Researcher: A binder for this site on the flagellar protein FliJ from Marivivens faces helices where oily side chains lie among charged ones, many of them lysines and arginines. How does it cover the first kind while accommodating the second?

The target sequence is: MRNRSDLYTLMAKKEAATKAEKMRELRNITAAHNQAEMLSERLRTILDERQVKGPVLAAQLRSASSLNTKIAAEAAVQSERKVELSKKLEQSRTEFARQDYKTQYLVNAAAQARAEEEDEREAREMASRPVPRR

The starting minibinder, of 63 residues, is: MEEEVERYRRILERAKATGDPERVKSTAADILAEIYDRGMDTGEFEELMERVMQIALEILRSM

Predicted complex (target, then binder):
Amino acid sequence: MRNRSDLYTLMAKKEAATKAEKMRELRNITAAHNQAEMLSERLRTILDERQVKGPVLAAQLRSASSLNTKIAAEAAVQSERKVELSKKLEQSRTEFARQDYKTQYLVNAAAQARAEEEDEREAREMASRPVPRR
Amino acid sequence: MEEEVERYRRILERAKATGDPERVKSTAADILAEIYDRGMDTGEFEELMERVMQIALEILRSM
Repeated sequence: MRNRSDLYTLMAKKEAATKAEKMRELRNITAAHNQAEMLSERLRTILDERQVKGPVLAAQLRSASSLNTKIAAEAAVQSERKVELSKKLEQSRTEFARQDYKTQYLVNAAAQARAEEEDEREAREMASRPVPRR
Repeated sequence: MEEEVERYRRILERAKATGDPERVKSTAADILAEIYDRGMDTGEFEELMERVMQIALEILRSM
């Protein structure tokens, strides 16, 4: 019955749309993770460049220390954000893999149902044929 | 399981009442997807899915 294959095809289309949504989400999380990583690395480089290398006035040291504290705090924030995004990235990968498996199962079920429908139709056609004479 | 099959049958009969076979197909696809999703981790989806599939096919044949 052709409607079995049609139903599996409708299910597969729904799951493929969800899969595409999960892929967009995965790309967005990947981009955010990479941005947090890059900013954290940049801020640490700035801190390294700002290390005191010679005699300075006490007022200059106090100003530099205050700014360095702010830069270090922001680097720590971005490092924490990167860790959080790494967890979300792993979760998103798992969700995508599950969705991909569901979609593939349903695509295969639709194909199997279609093949069975074709075999049944051919069998009915063969059963209705006149027996050949020799 | 019988109680759940009868619940889905009632839902599909309401879809049949609209007179639109495409509504029945869409409703059945949604139900079957839900059954699969609930049971895919345990493998405990096949009997319920098959029973609901047969109900949907019977309804579509009658239309």

Modeller: It meets the target with its second and third helices. All the structures and binding effects here are computed, and none comes from an experiment.

Researcher: With that as the working design, what does leucine 57 to aspartate do? This helix 3 leucine rests against the target's Met1, Asn3 and Arg4.

Modeller: Predicted affinity falls sharply, and no reliable bound arrangement emerges. Even with Arg4 nearby, a short, charged side chain probably cannot make up for the lost nonpolar packing.

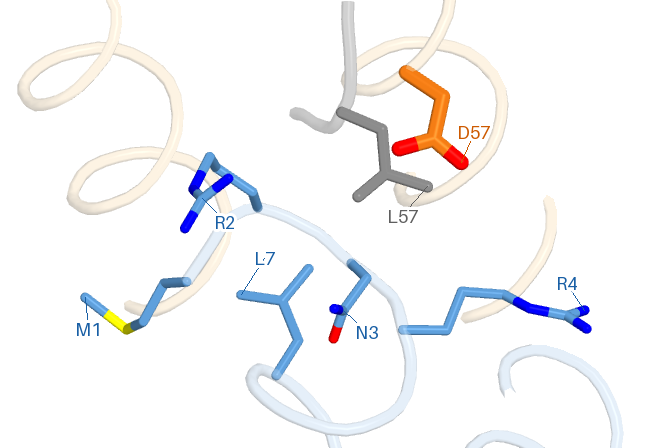
Leucine 57 to aspartate, with the old side chain gray, the new one orange, and target residues including Met1, Asn3 and Arg4 blue. In every panel, a dashed line is a polar contact in that particular model; the description keeps to bonds found in a majority of the models.

Researcher: In helix 2, Ala29 touches the target's Leu10. What about alanine 29 to isoleucine?

Modeller: Predicted binding is weaker. Isoleucine reaches target Met11 as well as Leu10, and helix 3 gains contacts, but binder Lys25 leaves target Leu7. The added bulk may shift how the helices sit, so extra contacts need not mean a better fit.

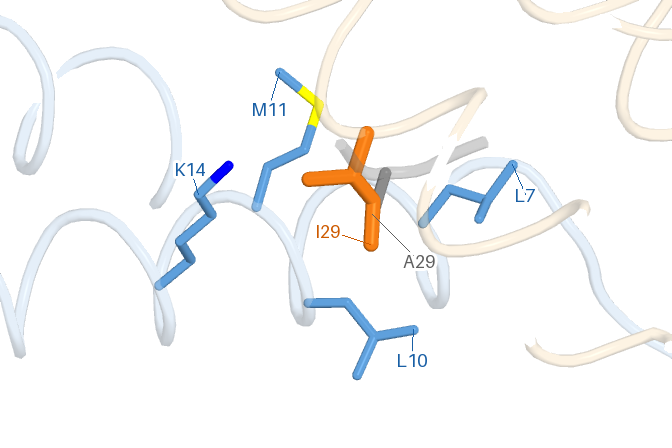
Alanine 29 to isoleucine, beside target Leu7, Leu10, Met11 and Lys14.

Researcher: And leucine 32 to isoleucine, where helix 2 lies against the target's Met11?

Modeller: That is predicted to weaken binding greatly, leaving the binder's placement uncertain. The two residues are isomers, which suggests that shape matters here: isoleucine branches closer to the backbone.

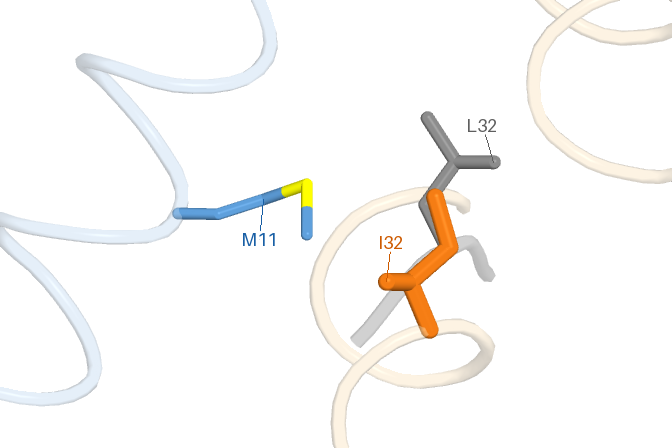
Leucine 32 to isoleucine, beside target Met11.

Researcher: Tyr36, also in helix 2, leans on the target's Lys102 and Tyr105. How does tyrosine 36 to glutamate fare?

Modeller: Predicted affinity falls a long way, with no well-defined complex. Glutamate could in principle pair with the lysine, but that apparently does not replace the ring's broad surface.

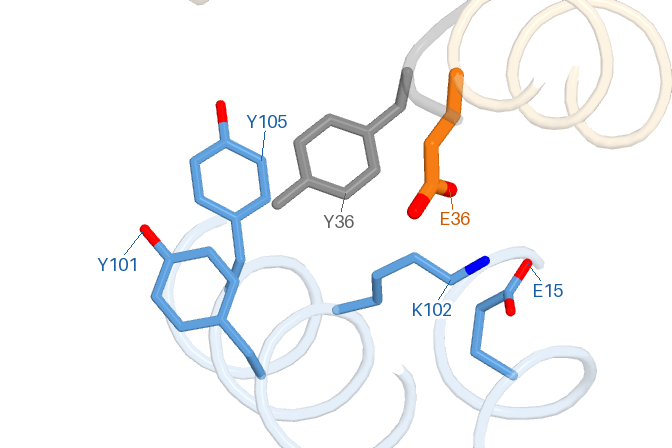
Tyrosine 36 to glutamate, overlaid on the earlier design's pose near target Lys102 and Tyr105.

Researcher: Back at the small side chain facing target Leu10, what happens with alanine 29 to leucine?

Modeller: Predicted binding is much weaker, and the binder has no dependable position. Leucine suits helices well, so crowding is the likelier cause, in keeping with the isoleucine variant here.

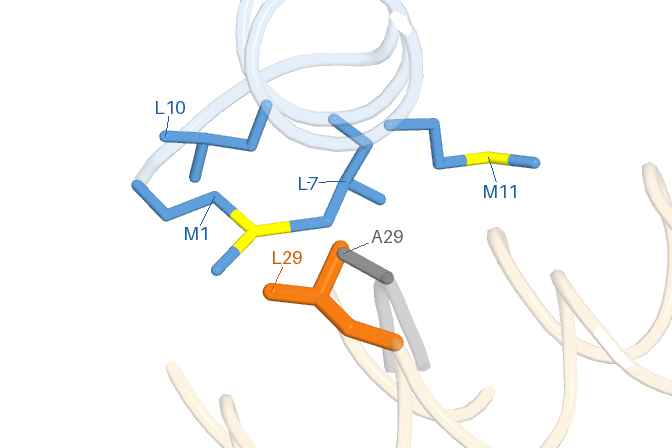
Alanine 29 to leucine, near target Leu7, Leu10 and Met11.

Researcher: Met53 in helix 3 sits among the target's Arg4, Leu7 and Tyr8. What of methionine 53 to isoleucine?

Modeller: Predicted affinity falls steeply, and no new contacts can be trusted. A long, flexible methionine can presumably settle among those residues in a way that a shorter, branched chain cannot.

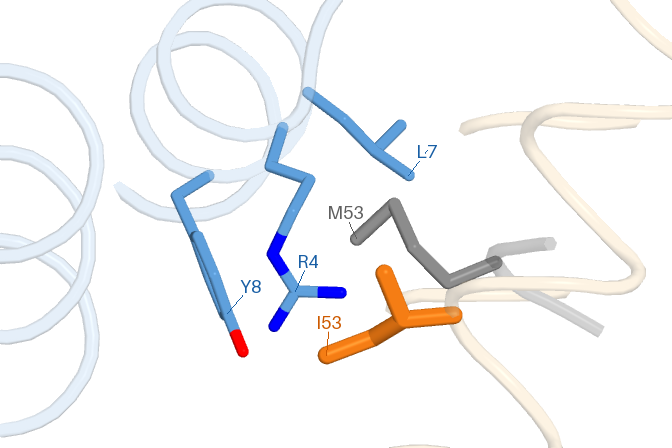
Methionine 53 to isoleucine, with target Arg4, Leu7 and Tyr8.

Researcher: What does lysine 25 to leucine do? That helix 2 lysine lies along the target's Leu7.

Modeller: Predicted binding is about the same, so the replacement is not kept. Leucine touches target Leu7 and Leu10, and binder Leu32 and Tyr36 gain contacts. Meanwhile, target Arg98 loses its contact with binder Met40 and its hydrogen bond to the Asp37 backbone. The gains and losses may cancel.

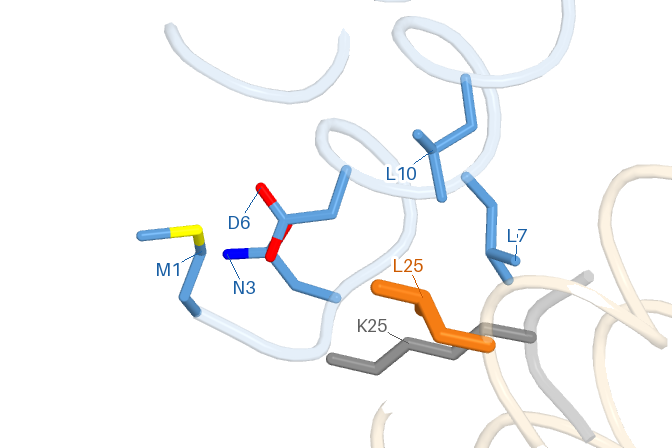
Lysine 25 to leucine, near target Asp6, Leu7 and Leu10.

Researcher: Returning to the ring against target Lys102 and Tyr105, what about tyrosine 36 to serine?

Modeller: This is predicted to weaken binding severely, and the complex is left unresolved. Serine retains a hydroxyl but has little reach, so the missing ring is again the likely cost.

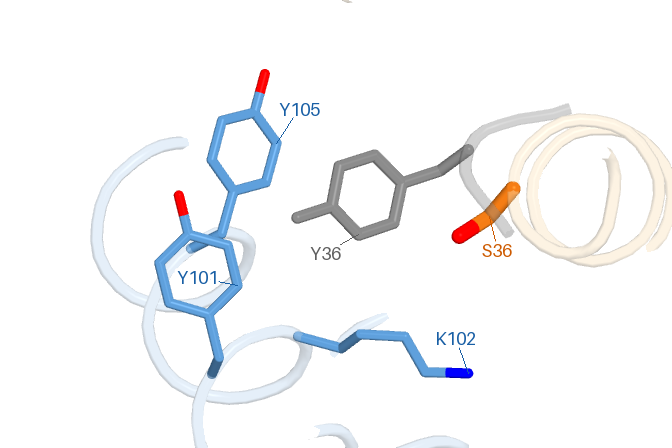
Tyrosine 36 to serine, overlaid on the earlier design's pose by target Tyr101, Lys102 and Tyr105.

Researcher: Asp37 in helix 2 forms a salt bridge with target Lys102, and its backbone hydrogen-bonds to target Arg98. What follows from aspartate 37 to tryptophan?

Modeller: Far weaker predicted binding, without a credible docked structure. The replacement removes a negative charge and puts a bulky ring near two positive side chains; either change could be responsible.

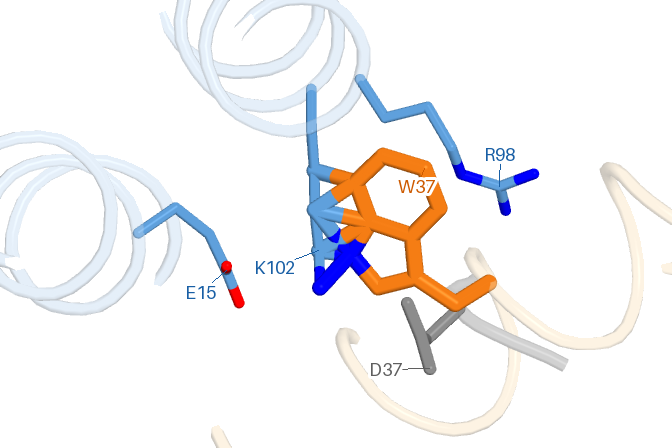
Aspartate 37 to tryptophan, with target Glu15, Arg98 and Lys102.

Researcher: Glu50 pairs with the target's Arg4 from helix 3. How about glutamate 50 to proline?

Modeller: Predicted affinity falls heavily, and the binding geometry becomes uncertain. Proline cannot form the salt bridge, and it lacks the amide hydrogen that a helix relies on, so it may also distort helix 3.

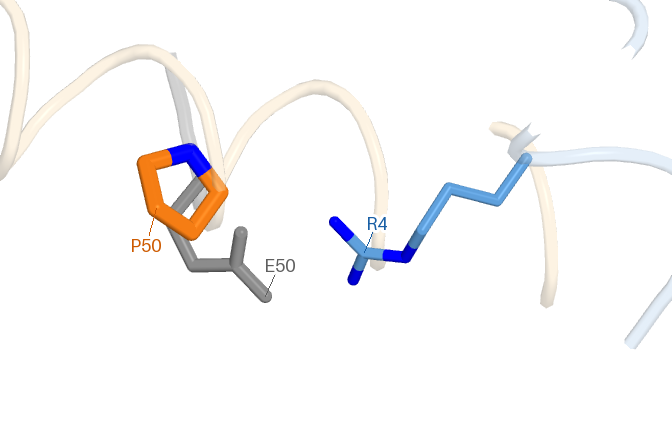
Glutamate 50 to proline, overlaid on the earlier design's pose next to target Arg4.

Researcher: At the contact with target Met11, what is the effect of leucine 32 to lysine?

Modeller: Predicted binding is far weaker, with no settled placement. Burying a charge against methionine is probably costly. Together with the isoleucine variant, this suggests that the position needs both leucine's shape and its nonpolar character.

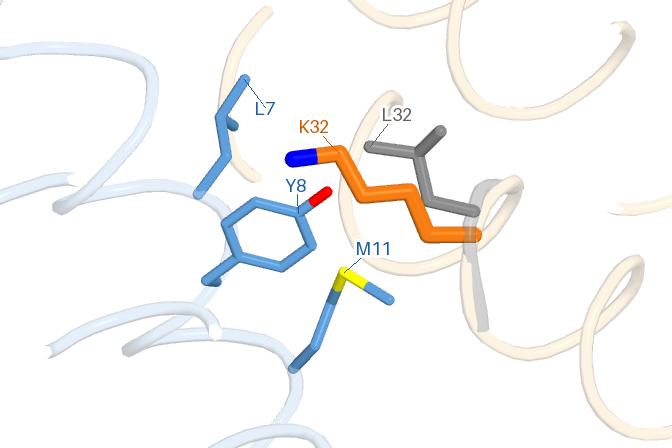
Leucine 32 to lysine, overlaid on the earlier design's pose near target Leu7, Tyr8 and Met11.

Researcher: And tyrosine 36 to valine, opposite target Lys102 and Tyr105?

Modeller: Predicted affinity falls greatly, and the interface cannot be described reliably. Acidic, small polar and small nonpolar replacements all fare poorly here, which points to a need for the large aromatic surface. The starting sequence remains the working design.

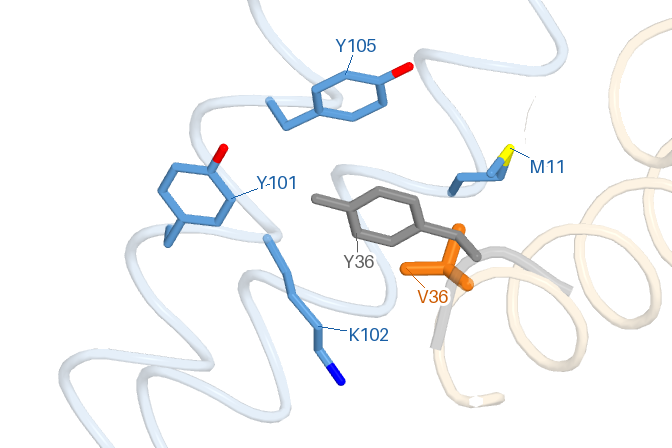
Tyrosine 36 to valine, overlaid on the earlier design's pose by target Met11, Lys102 and Tyr105.

Researcher: Farther along helix 2, Met40 contacts the target's Arg98 and Tyr101. What does methionine 40 to glutamate give?

Modeller: Predicted affinity rises, and this variant becomes the working design. Glu40 still lies against Arg98 and now forms a salt bridge with it. The Tyr101 contact goes, as does the hydrogen bond between binder Asp37's backbone and Arg98. Matching the arginine's charge seems to be worth more than those losses.

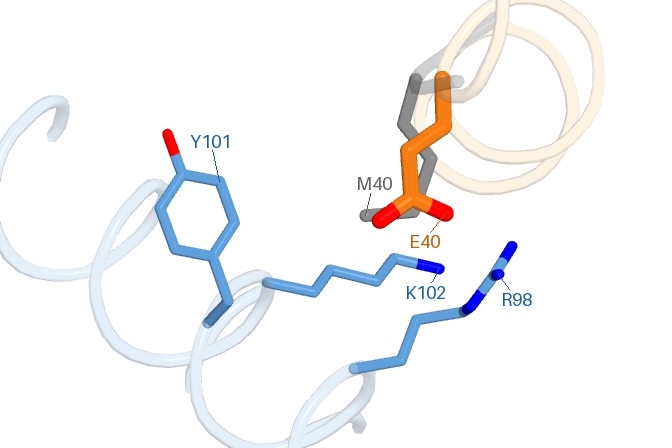
Methionine 40 to glutamate, with target Arg98, Tyr101 and Lys102.

Researcher: In this working design, Lys25 forms a salt bridge with target Asp6 besides touching Leu7. What about lysine 25 to arginine?

Modeller: Predicted affinity hardly moves, and lysine stays. Arginine keeps the Leu7 contact without the salt bridge, and binder Ser26 loses a hydrogen bond to target Lys14. Since leucine is also tolerated, the charge at position 25 appears to matter little.

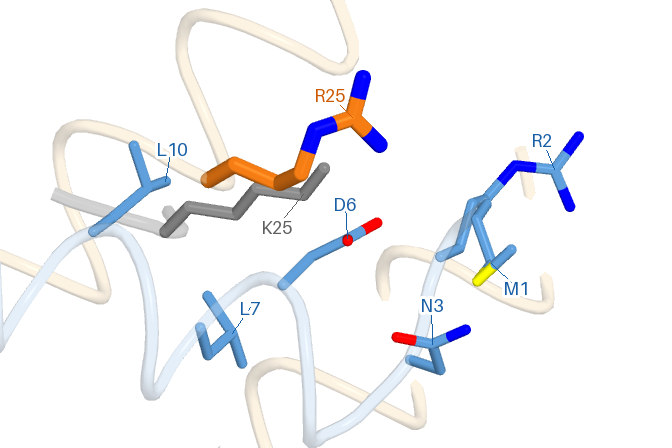
Lysine 25 to arginine, near target Asp6, Leu7 and Leu10.

Researcher: What if that helix 2 partner of target Lys14 is itself changed, serine 26 to threonine?

Modeller: Predicted binding is essentially unchanged, so serine is retained. Threonine only grazes target Leu10 and lacks the hydrogen bond. That bond may add little because water can serve the same groups.

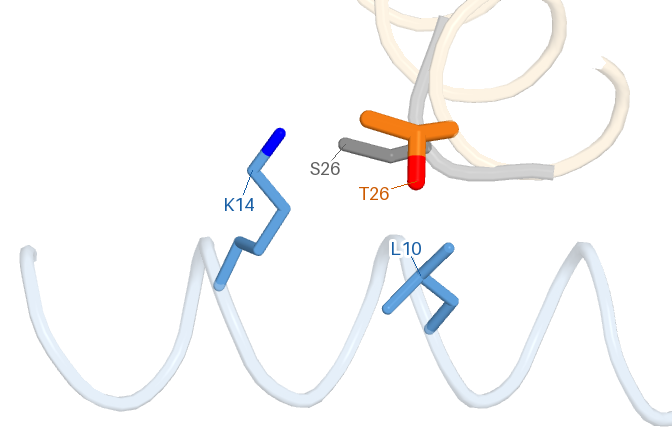
Serine 26 to threonine, beside target Leu10 and Lys14.

Researcher: Binder Leu57 now rests on target Asn3 and Arg4. How does leucine 57 to isoleucine compare?

Modeller: Predicted affinity holds about level, and the replacement is not carried forward. Isoleucine keeps just the Arg4 contact. Set beside the aspartate variant, this suggests that nonpolar character counts for more here than exact shape.

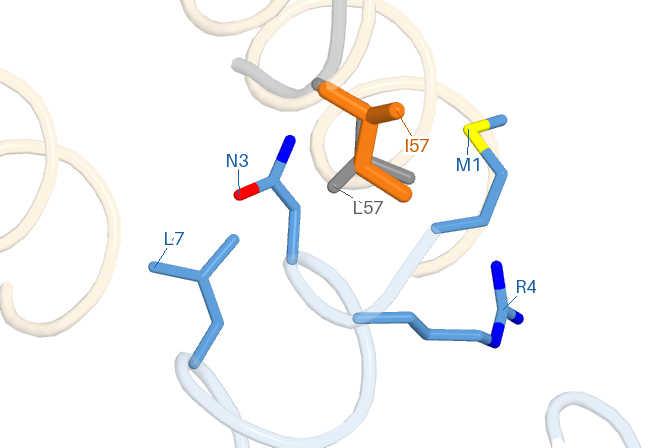
Leucine 57 to isoleucine, with target Met1, Asn3, Arg4 and Leu7.

Researcher: Ala33 in helix 2 only brushes the target's Met11, Glu15 and Lys102. What comes of alanine 33 to asparagine?

Modeller: It is predicted to strengthen binding, and it joins Glu40 in the working design. Asn33 fits against all three residues. It hydrogen-bonds to Glu15 and to the backbone of Met11, while its own backbone bonds to Lys102. Binder Ala29 also gains contact with target Met11 and Lys14. The amide probably fills a gap between the target's helices while finding polar partners there.

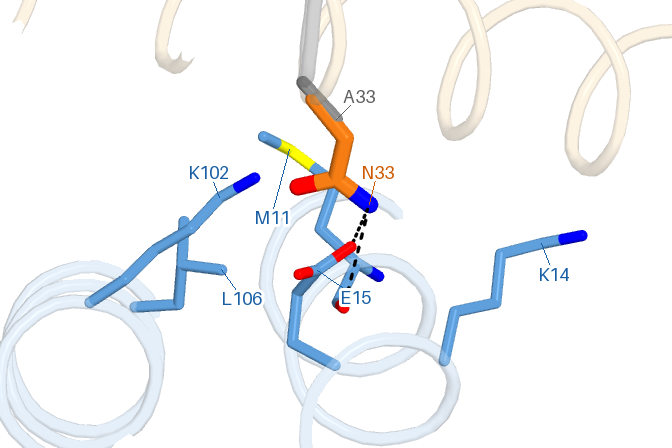
Alanine 33 to asparagine, among target Met11, Lys14, Glu15 and Lys102.

Researcher: And isoleucine 55 to valine? That helix 3 residue makes no consistent contact with the target.

Modeller: There is no appreciable change in predicted binding, and isoleucine stays. Valine likewise makes no lasting contact, so trimming one carbon presumably leaves the interface undisturbed.

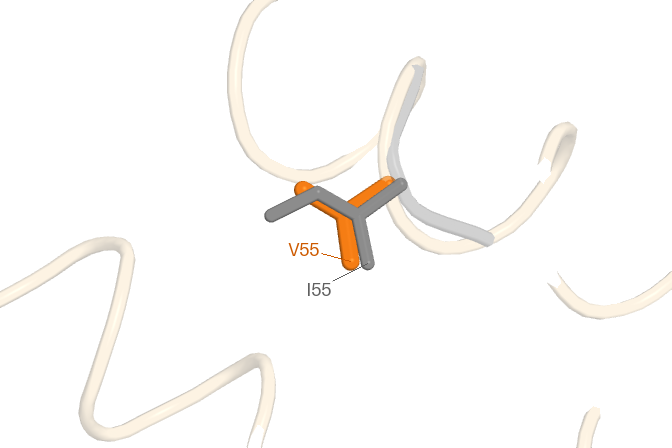
Isoleucine 55 to valine, with no target residue near enough to be drawn.

Researcher: Which design comes out best overall?

Modeller: The one combining methionine 40 to glutamate with alanine 33 to asparagine. Its predicted binding is much stronger than the starting design's, and its interface is modelled with confidence.

Its sequence is: MEEEVERYRRILERAKATGDPERVKSTAADILNEIYDRGEDTGEFEELMERVMQIALEILRSM

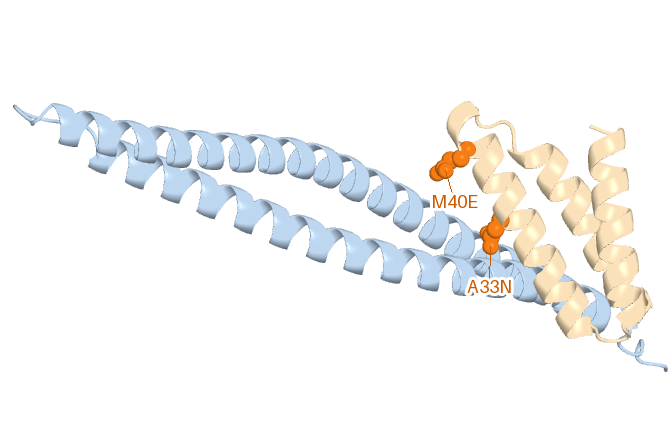
The whole final complex, with the target pale blue, the binder pale orange, and the changed side chains Asn33 and Glu40 as orange spheres.

Researcher: What does this target want from a binder?

Modeller: The predictions favor closely fitted packing bordered by acidic side chains. For the packing, that means a small Ala29 against target Leu10 and Met11, Leu32 on target Met11, an aromatic Tyr36 against target Lys102 and Tyr105, and a flexible Met53 among target Arg4, Leu7 and Tyr8. Either leucine or isoleucine serves at binder position 57.

For the polar contacts, they favor binder Asn33 hydrogen-bonding between the target's helices, Glu40 facing target Arg98, and Asp37 facing target Lys102. Binder Asp30, Asp41 and Glu50 also pair with target Lys14, Arg98 and Arg4, respectively, although no variant isolates the value of those bridges. Binder positions 25, 26 and 55 tolerate the replacements tried.

The changes they argue against are extra bulk at 29 or 37, isoleucine at 32 or 53, a charge at 32 or 57, loss of the ring at 36, and proline within helix 3.